The nanobody covered a patch of a Bacteroidota plasmid stabilization protein formed by the face of a helix near the N-terminus, several neighbouring strands, and loops that included a stretch near the C-terminus. This surface mixed acidic and polar side chains with aromatic and aliphatic ones.

Target sequence, possibly one domain of the full protein: MARKIIWSNQAQQDRKEILKFWFIKTRSKAYSKILNQQFNYSIKLLQTHPYIGKSTNIEEIKIKIVRDYFLIYKFNEKELIIISLWDSRQDPIQLKELIS

Starting nanobody: QVQLQESGGGVVGPGGSLRLACAFSGRTERLNLIAWFRQTPGEERDFVAAINWIVGLTSYGDFVEGRFTITRDNAKNTVNLQMNFLKPEDTADYYCAARMGPNQILRYDYWGQGTQVTVSS

This is the structural model for those sequences.
């Protein structure tokens, strides 16, 4: 049974800002559409296989890497909660903590 | 549109402890990452520690070696840096900085004015 997907208010805003950033930077919706499709594909996979994300130093919080973004989530038997999204490339501090 | 104010600096002996605080005011709804940096005159700023405002994930500079702990208090709009086992080489101006939003093309958007930490015998 697939879990209900819940986007936090923070994650909804994060996604909007990420997609807007790429639209402005590239002057095209092409990459923003691809990126959003990859977010959606990853979330669909997590609905049924939420354990595939990387563990963090915070219990219950897991991370899936999607392109250059961390998709931060938690889950239980009935829900998949998308907590936040953020860019990993220019913050080696957060990447270092997640992969070590 | 967010203001940061450090406090808690001072003078201690080697092996001592200090607790720094960074207080936020203004528009705080998009806070993402809060970090501490330190700087000695004539040098570039060194990364000390960071904490994610939303989920609480932390990171530390290599020189910290387990001596410092960064924590957040979302209710009080503060981030604290507990510094233990202080060494003379920890003497510096300590700055807190904040990044807003999920995009990291810009490093840190907002900075405090700093608080001095002096470790001397």
């Amino acid at each position: 049974m697939a879990r209900k997907i819940i986007w936090s208010n923070q994650a909804q805003q994060d996604r909007k800002e990420i997609l807007k950033f790429w639209f402005i930077k590239t002057r095209s919706k092409a990459y923003s559409k691809i990126l959003n499709q990859q977010f959606n594909y990853s979330i669909k996979l997590l609905q049924t296989h939420p354990y595939i994300g990387k563990s963090t130093n915070i219990e219950e919080i897991k991370i899936k890497i999607v392109r250059d973004y961390f998709l931060i989530y938690k889950f239980n038997e009935k829900e998949l909660i998308i907590i936040s999204l953020w860019d990993s490339r220019q913050d080696p501090i957060q990447l270092k903590e997640l992969i070590s | 549109q967010v203001q940061l104010q450090e406090s808690g600096g001072g003078v201690v002996g080697p092996g001592g402890s200090l607790r720094l605080a960074c207080a936020f005011s203004g528009r705080t709804e998009r806070l993402n990452l809060i970090a501490w940096f330190r700087q000695t005159p004539g040098e570039e700023r060194d990364f000390v520690a960071a904490i994610n405002w939303i989920v609480g994930l932390t990171s530390y500079g290599d020189f910290v070696e387990g001596r410092f702990t960064i924590t957040r208090d979302n209710a009080k709009n503060t981030v604290n840096l507990q510094m233990n086992f202080l060494k003379p080489e920890d003497t510096a101006d300590y700055y807190c900085a904040a990044r807003m939003g999920p995009n990291q093309i810009l490093r840190y958007d907002y900075w405090g004015q700093g608080t001095q930490v002096t470790v001397s015998s």

All structures and binding effects described here were computed, not measured. Each trial mutated the parent, meaning the best design up to that point. Mutations always refer to the nanobody, and numbering runs sequentially along each chain rather than following an antibody scheme.

## Trial 1: Pro102Leu

Pro102Leu, in CDR3, was predicted to bind far worse than the starting design. The proline had rested against target Asp14, Glu17, Ile18 and Trp86, with a backbone-to-backbone hydrogen bond to target Asp87. The leucine variant could not be placed with confidence. Proline's compact ring restrains the backbone and probably held the loop in a shape that fitted this site.

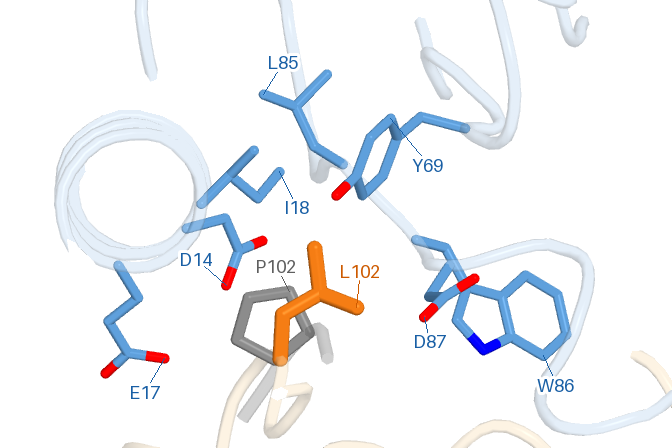
Pro102Leu near target Asp14, Glu17, Ile18 and Trp86, with the old side chain gray, the new one orange and target residues blue. Dashes in these pictures mark polar contacts in a single prediction; the text follows the consensus of the predictions, so the two can differ.

## Trial 2: Arg30Leu

The calculation strongly disfavored Arg30Leu in CDR1. The arginine had lain against target Gln13 and formed salt bridges with target Asp14 and Glu17. Leucine offers no charge to that acidic pair, which may explain why no reliable binding mode emerged.

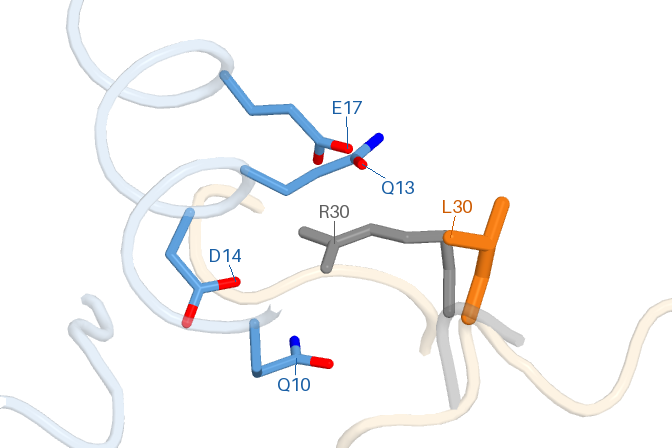
Arg30Leu, laid onto the parent's pose, near target Gln13, Asp14 and Glu17.

## Trial 3: Ile54Gln and Asn103Ile

Together, Ile54Gln in CDR2 and Asn103Ile in CDR3 were predicted to be very harmful. Ile54 had touched target Gln10, while Asn103 had contacted target Phe21 and hydrogen-bonded to the backbone of target Glu17. The variant's position on the target was uncertain. An isoleucine side chain cannot make that hydrogen bond, but the two mutations' effects could not be separated.

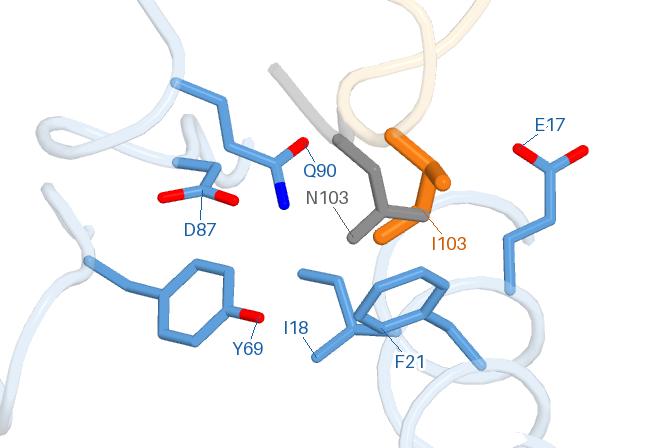
Asn103Ile near target Glu17, Ile18 and Phe21.

## Trial 4: Gly56Met and Ser59Ile

The CDR2 pair Gly56Met and Ser59Ile was expected to reduce affinity. Gly56 had only grazed target Ile58, and Ser59 had sat against target Ile93. Larger hydrophobic side chains might seem suited to those neighbours, yet the variant found no dependable pose. Either could have crowded the interface.

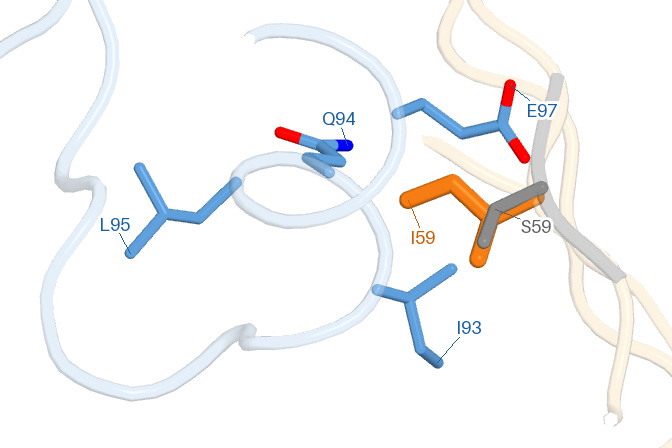
Ser59Ile, laid onto the parent's pose, near target Ile93 and Leu95.

## Trial 5: Pro102Arg

With Pro102Arg, the modelled interaction got much weaker. Although target Asp14 and Glu17 offered negative charge beside the proline, the arginine variant did not dock convincingly. A hydrophobic and a charged replacement had now both fared badly, suggesting that proline's shape was what mattered.

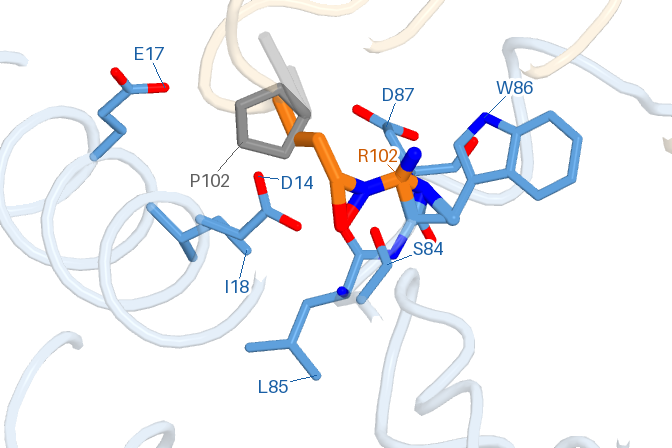
Pro102Arg near target Asp14, Glu17, Trp86 and Asp87.

## Trial 6: Leu33Gly

Leu33Gly, in CDR1, was predicted to bind much worse. The leucine had only brushed target Asp91, so its contacts did not explain why the variant lacked a trustworthy pose. It may have supported the surrounding nanobody loops, a role that glycine, with no side chain, could not fill.

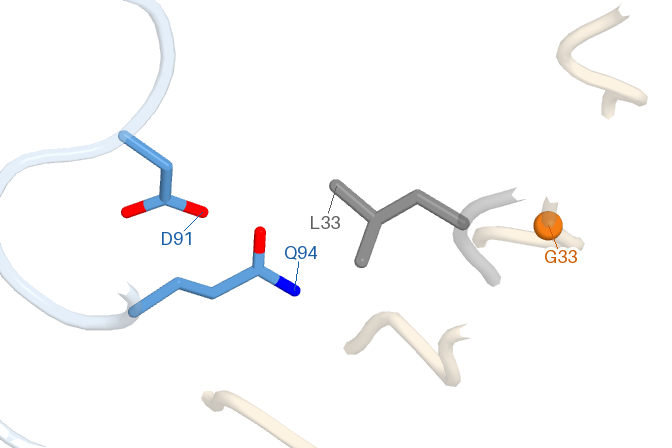
Leu33Gly near target Asp91 and Gln94.

## Trial 7: Asn32Gly

The calculation disfavored Asn32Gly, one position earlier in CDR1. Asn32 had made only marginal contact with target Trp86, yet without it the complex could not be modelled confidently. Added loop flexibility was a plausible cause.

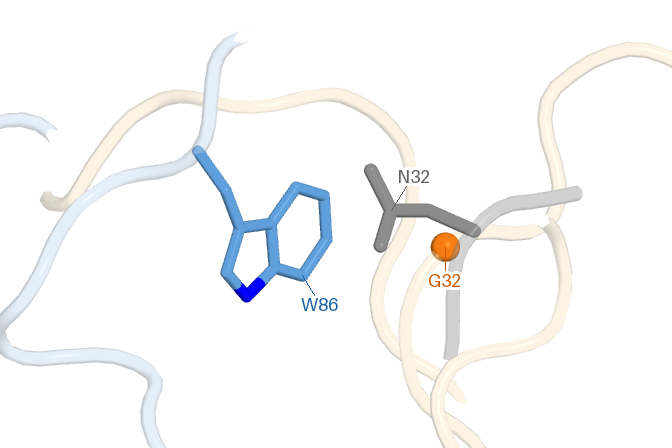
Asn32Gly near target Trp86.

## Trial 8: Ile54Val

Ile54Val was predicted to be harmless but brought no gain. Valine, one carbon smaller, kept the contact with target Gln10. Elsewhere, nanobody Val55 lost its contact with target Ile83, and nanobody Asn103 its hydrogen bond to the backbone of target Glu17, apparently at little cost. The starting design remained the parent.

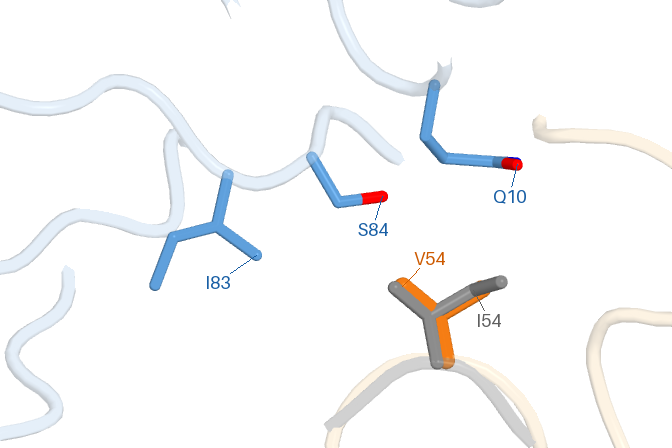
Ile54Val near target Gln10, Ile83 and Ser84.

## Trial 9: Ile105His

Ile105His, in CDR3, was predicted to bind better and became the new parent. The isoleucine had leaned on target Phe21, whereas the histidine made no persistent target contact in this model. The contacts therefore did not explain the gain, though a more polar residue may have suited a partly exposed position.

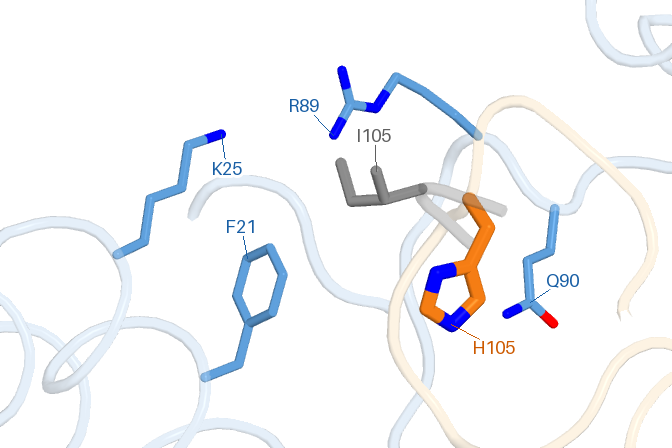
Ile105His near target Phe21, Lys25 and Arg89.

## Trial 10: Arg99Thr and Gln104Tyr

The calculation favored the CDR3 pair Arg99Thr and Gln104Tyr, and both were carried forward. Thr99 kept the arginine's contact with target Gln90 and added a hydrogen bond to it. Gln104 had touched and hydrogen-bonded to target Asp87 and Arg89. Tyrosine gave up those bonds but lay against both residues and target Gln90, as a broad ring can.

Nanobody Asn32 and Leu33 also settled against target Trp86, and Asn32 gained a hydrogen bond to target Gln90. In exchange, nanobody Asn52 and Ile54 lost their packing on target Trp86 and Ser84, respectively. This trial alone could not apportion the credit.

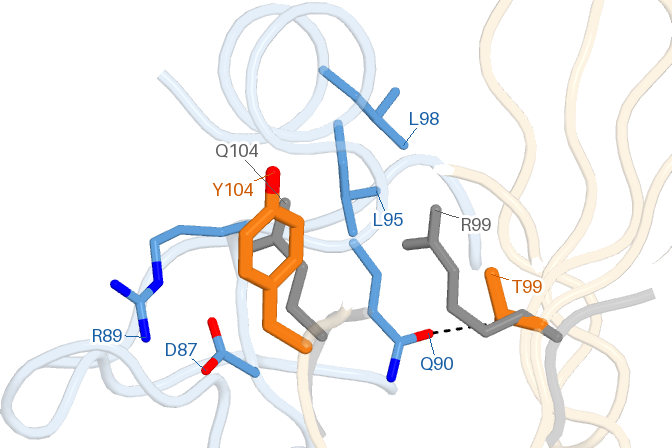
Gln104Tyr and Arg99Thr near target Asp87, Arg89 and Gln90.

## Trial 11: Leu106Gly

Leu106Gly, in CDR3, made the modelled interaction much stronger and joined the parent. Neither residue had a lasting target contact, but three interactions appeared elsewhere. Nanobody Ser59 hydrogen-bonded to target Asp91, framework Asp62 formed a salt bridge with target Lys96, and nanobody Tyr108 hydrogen-bonded to the backbone of target Gln90. Glycine may have let CDR3 relax so that the whole nanobody seated better.

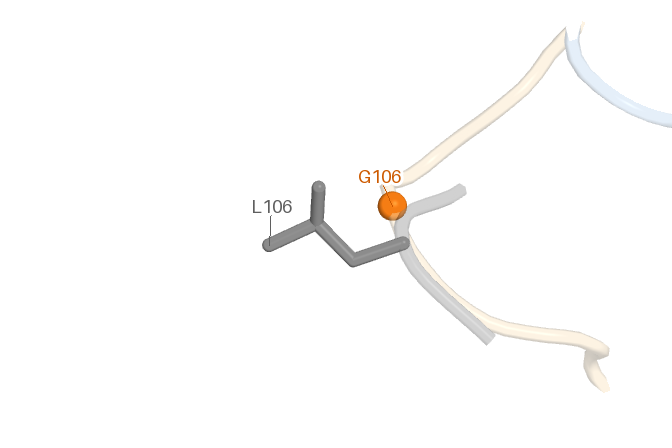
Leu106Gly, with no target residue close enough to be drawn.

## Trial 12: Gly56Ile and Gly101Ser

Gly56Ile in CDR2 with Gly101Ser in CDR3 was expected to reduce affinity sharply. The glycines had made backbone hydrogen bonds to target Asn57 and Gln90, respectively. Ile56 merely skimmed target Asn57 and Ile58, while Ser101 bonded to target Gln10 and Asp14 instead. The salt bridge from nanobody Asp62 also vanished. One or both side chains probably displaced a closely fitting backbone.

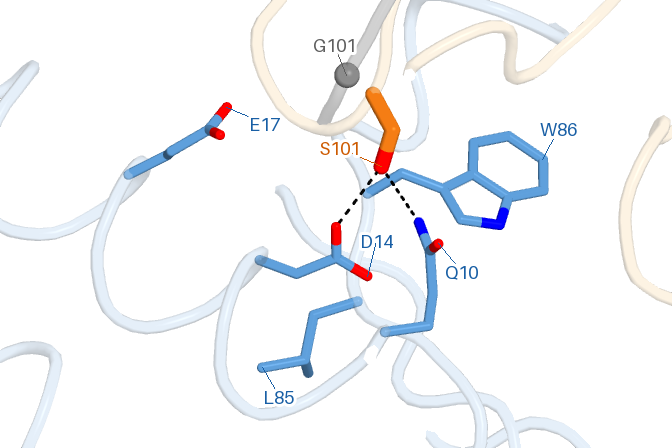
Gly101Ser near target Gln10 and Asp14.

## Trial 13: Tyr104Arg

Tyr104Arg was predicted to be harmful. Arginine still touched target Asp87 and Arg89, but lost target Gln90 and brought its positive charge close to that of target Arg89, a likely source of repulsion. Nanobody Ile54 regained contact with target Ser84, but all three interactions gained with Leu106Gly disappeared.

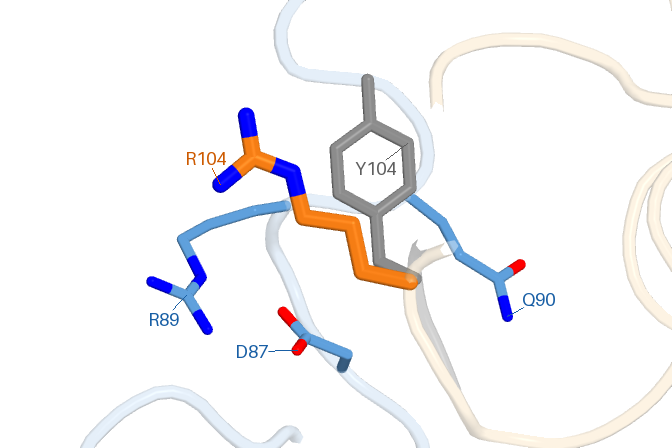
Tyr104Arg near target Asp87, Arg89 and Gln90.

## Trial 14: Asn52Phe

The modelled interaction got weaker with Asn52Phe in CDR2. The asparagine had scarcely reached target Trp86, whereas phenylalanine packed against it and target Ser84. However, nanobody Leu33 lost its own contact with that tryptophan, and the salt bridge from nanobody Asp62 broke. The ring seemed to win local contact at the expense of the wider fit.

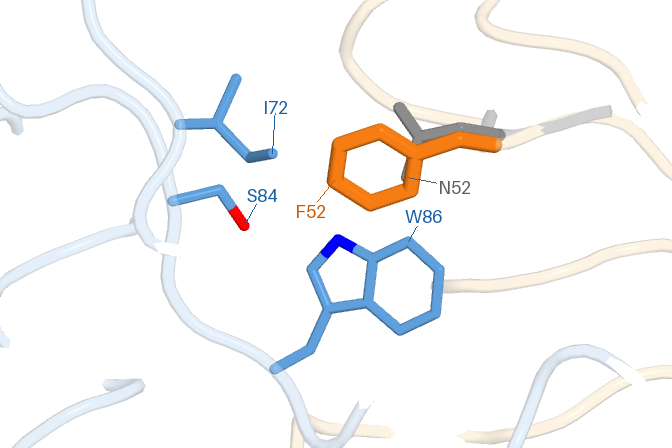
Asn52Phe near target Ile72, Ser84 and Trp86.

## Trial 15: Ile54Tyr

Ile54Tyr left predicted binding about the same and was not kept. Tyrosine preserved the contact with target Gln10 and also reached target Ile83. Since the smaller valine had been neutral too, this position appeared to tolerate a range of sizes.

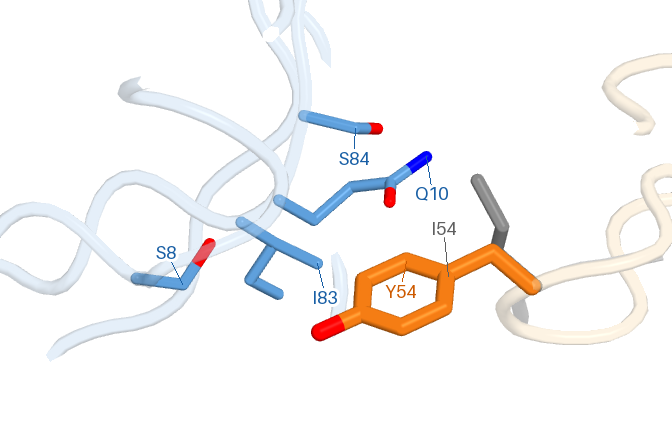
Ile54Tyr near target Gln10 and Ile83.

## Trial 16: Arg30Ser

Arg30Ser was predicted to bind far worse. In this parent, the arginine hydrogen-bonded to target Gln10 as well as touching target Gln13 and pairing with target Asp14 and Glu17. With serine, no clear docking position emerged. Both uncharged replacements had been costly, pointing to a need for arginine's reach and positive charge.

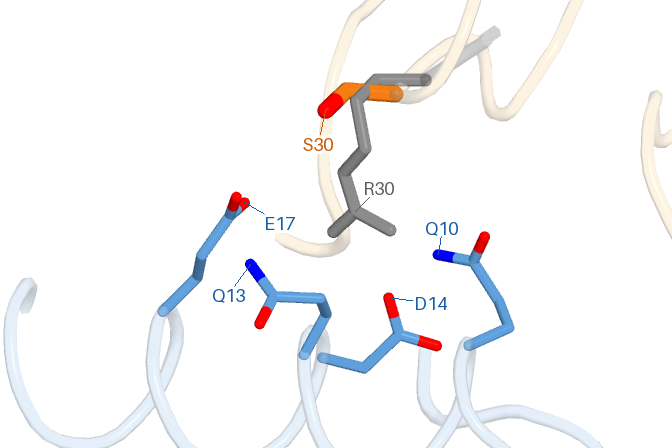
Arg30Ser near target Gln10, Gln13, Asp14 and Glu17.

## Trial 17: Leu33Asp and Gly56Leu

Combining Leu33Asp with Gly56Leu was heavily disfavored by the calculation. Leu33 had been nestled against target Trp86, Gln90 and Asp91, and the backbone of Gly56 had bonded to target Asn57. The variant's pose was unreliable. Aspartate would trade hydrophobic contact for a like charge near target Asp91, and leucine might crowd CDR2, so either could have been responsible.

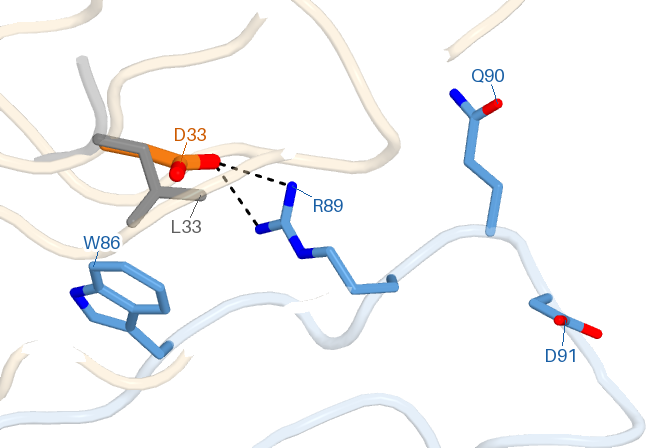
Leu33Asp near target Trp86, Gln90 and Asp91.

## Trial 18: Tyr104Gln

Tyr104Gln, which restored the original residue, was expected to reduce affinity greatly. Glutamine left tyrosine's place against target Asp87, Arg89 and Gln90. It instead touched target Ile18 and Phe21, hydrogen-bonded to target Tyr69 and the backbone of target Glu17, and bonded through its own backbone to target Arg89.

Meanwhile, framework Phe47 lost target Ile93, and nanobody Ser59 and Asp62 lost their bonds to target Asp91 and Lys96. In this parent, the tyrosine ring apparently helped keep the whole interface aligned.

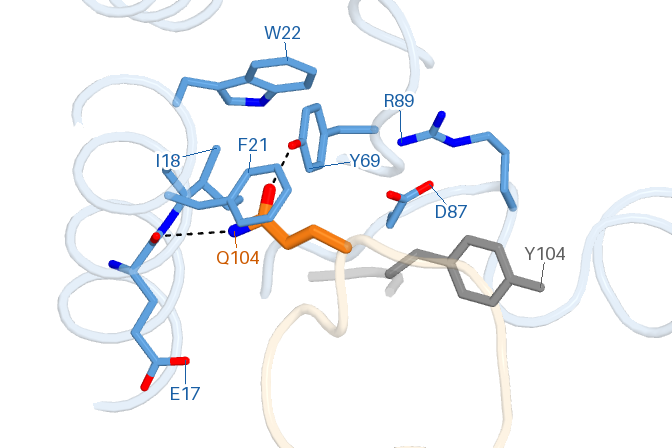
Tyr104Gln near target Glu17, Ile18, Phe21, Tyr69 and Arg89.

## What the target wants from a binder

The best design came from trial 11 and carried Arg99Thr, Gln104Tyr, Ile105His and Leu106Gly, all in CDR3. It was predicted to bind far better than the starting nanobody, and its interface was modelled with confidence.

Final nanobody: QVQLQESGGGVVGPGGSLRLACAFSGRTERLNLIAWFRQTPGEERDFVAAINWIVGLTSYGDFVEGRFTITRDNAKNTVNLQMNFLKPEDTADYYCAATMGPNYHGRYDYWGQGTQVTVSS

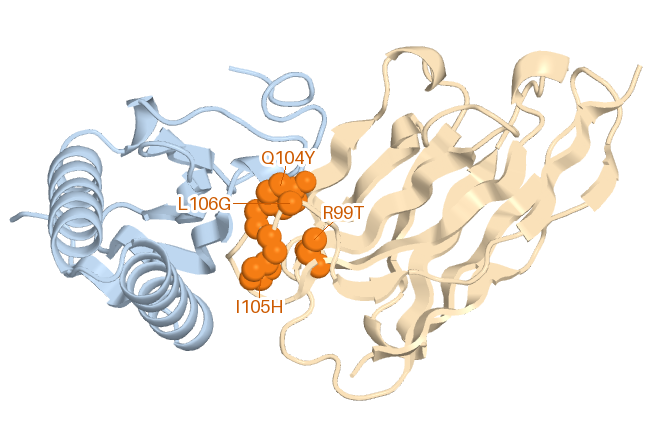
The final complex, with the target pale blue, the nanobody pale orange and side chains that differ from the start as orange spheres.

The predictions favored a long, positive side chain at nanobody position 30, facing target Asp14 and Glu17, and proline at 102, between the target's helix and its Trp86. They favored a neutral aromatic ring at 104, across target Asp87, Arg89 and Gln90, and Asn32 and hydrophobic Leu33 beside target Trp86.

Target Gln90 was a hydrogen-bonding hub for nanobody Asn32, Thr99, Tyr108 and the CDR3 backbone. Glycine was preferred at nanobody position 106, where it accompanied the bonds from Ser59 and Asp62 to target Asp91 and Lys96. Histidine was preferred at 105 and touched target Phe21 in the final model, while position 54 accepted valine or tyrosine without benefit.

The calculations argued against removing the charge at nanobody position 30, replacing Pro102, placing glycine at 32 or 33, adding a bulky ring at 52, or putting positive charge at 104. Gly56, Ser59, Gly101 and Asn103 also looked best left alone, although they were only ever changed in pairs.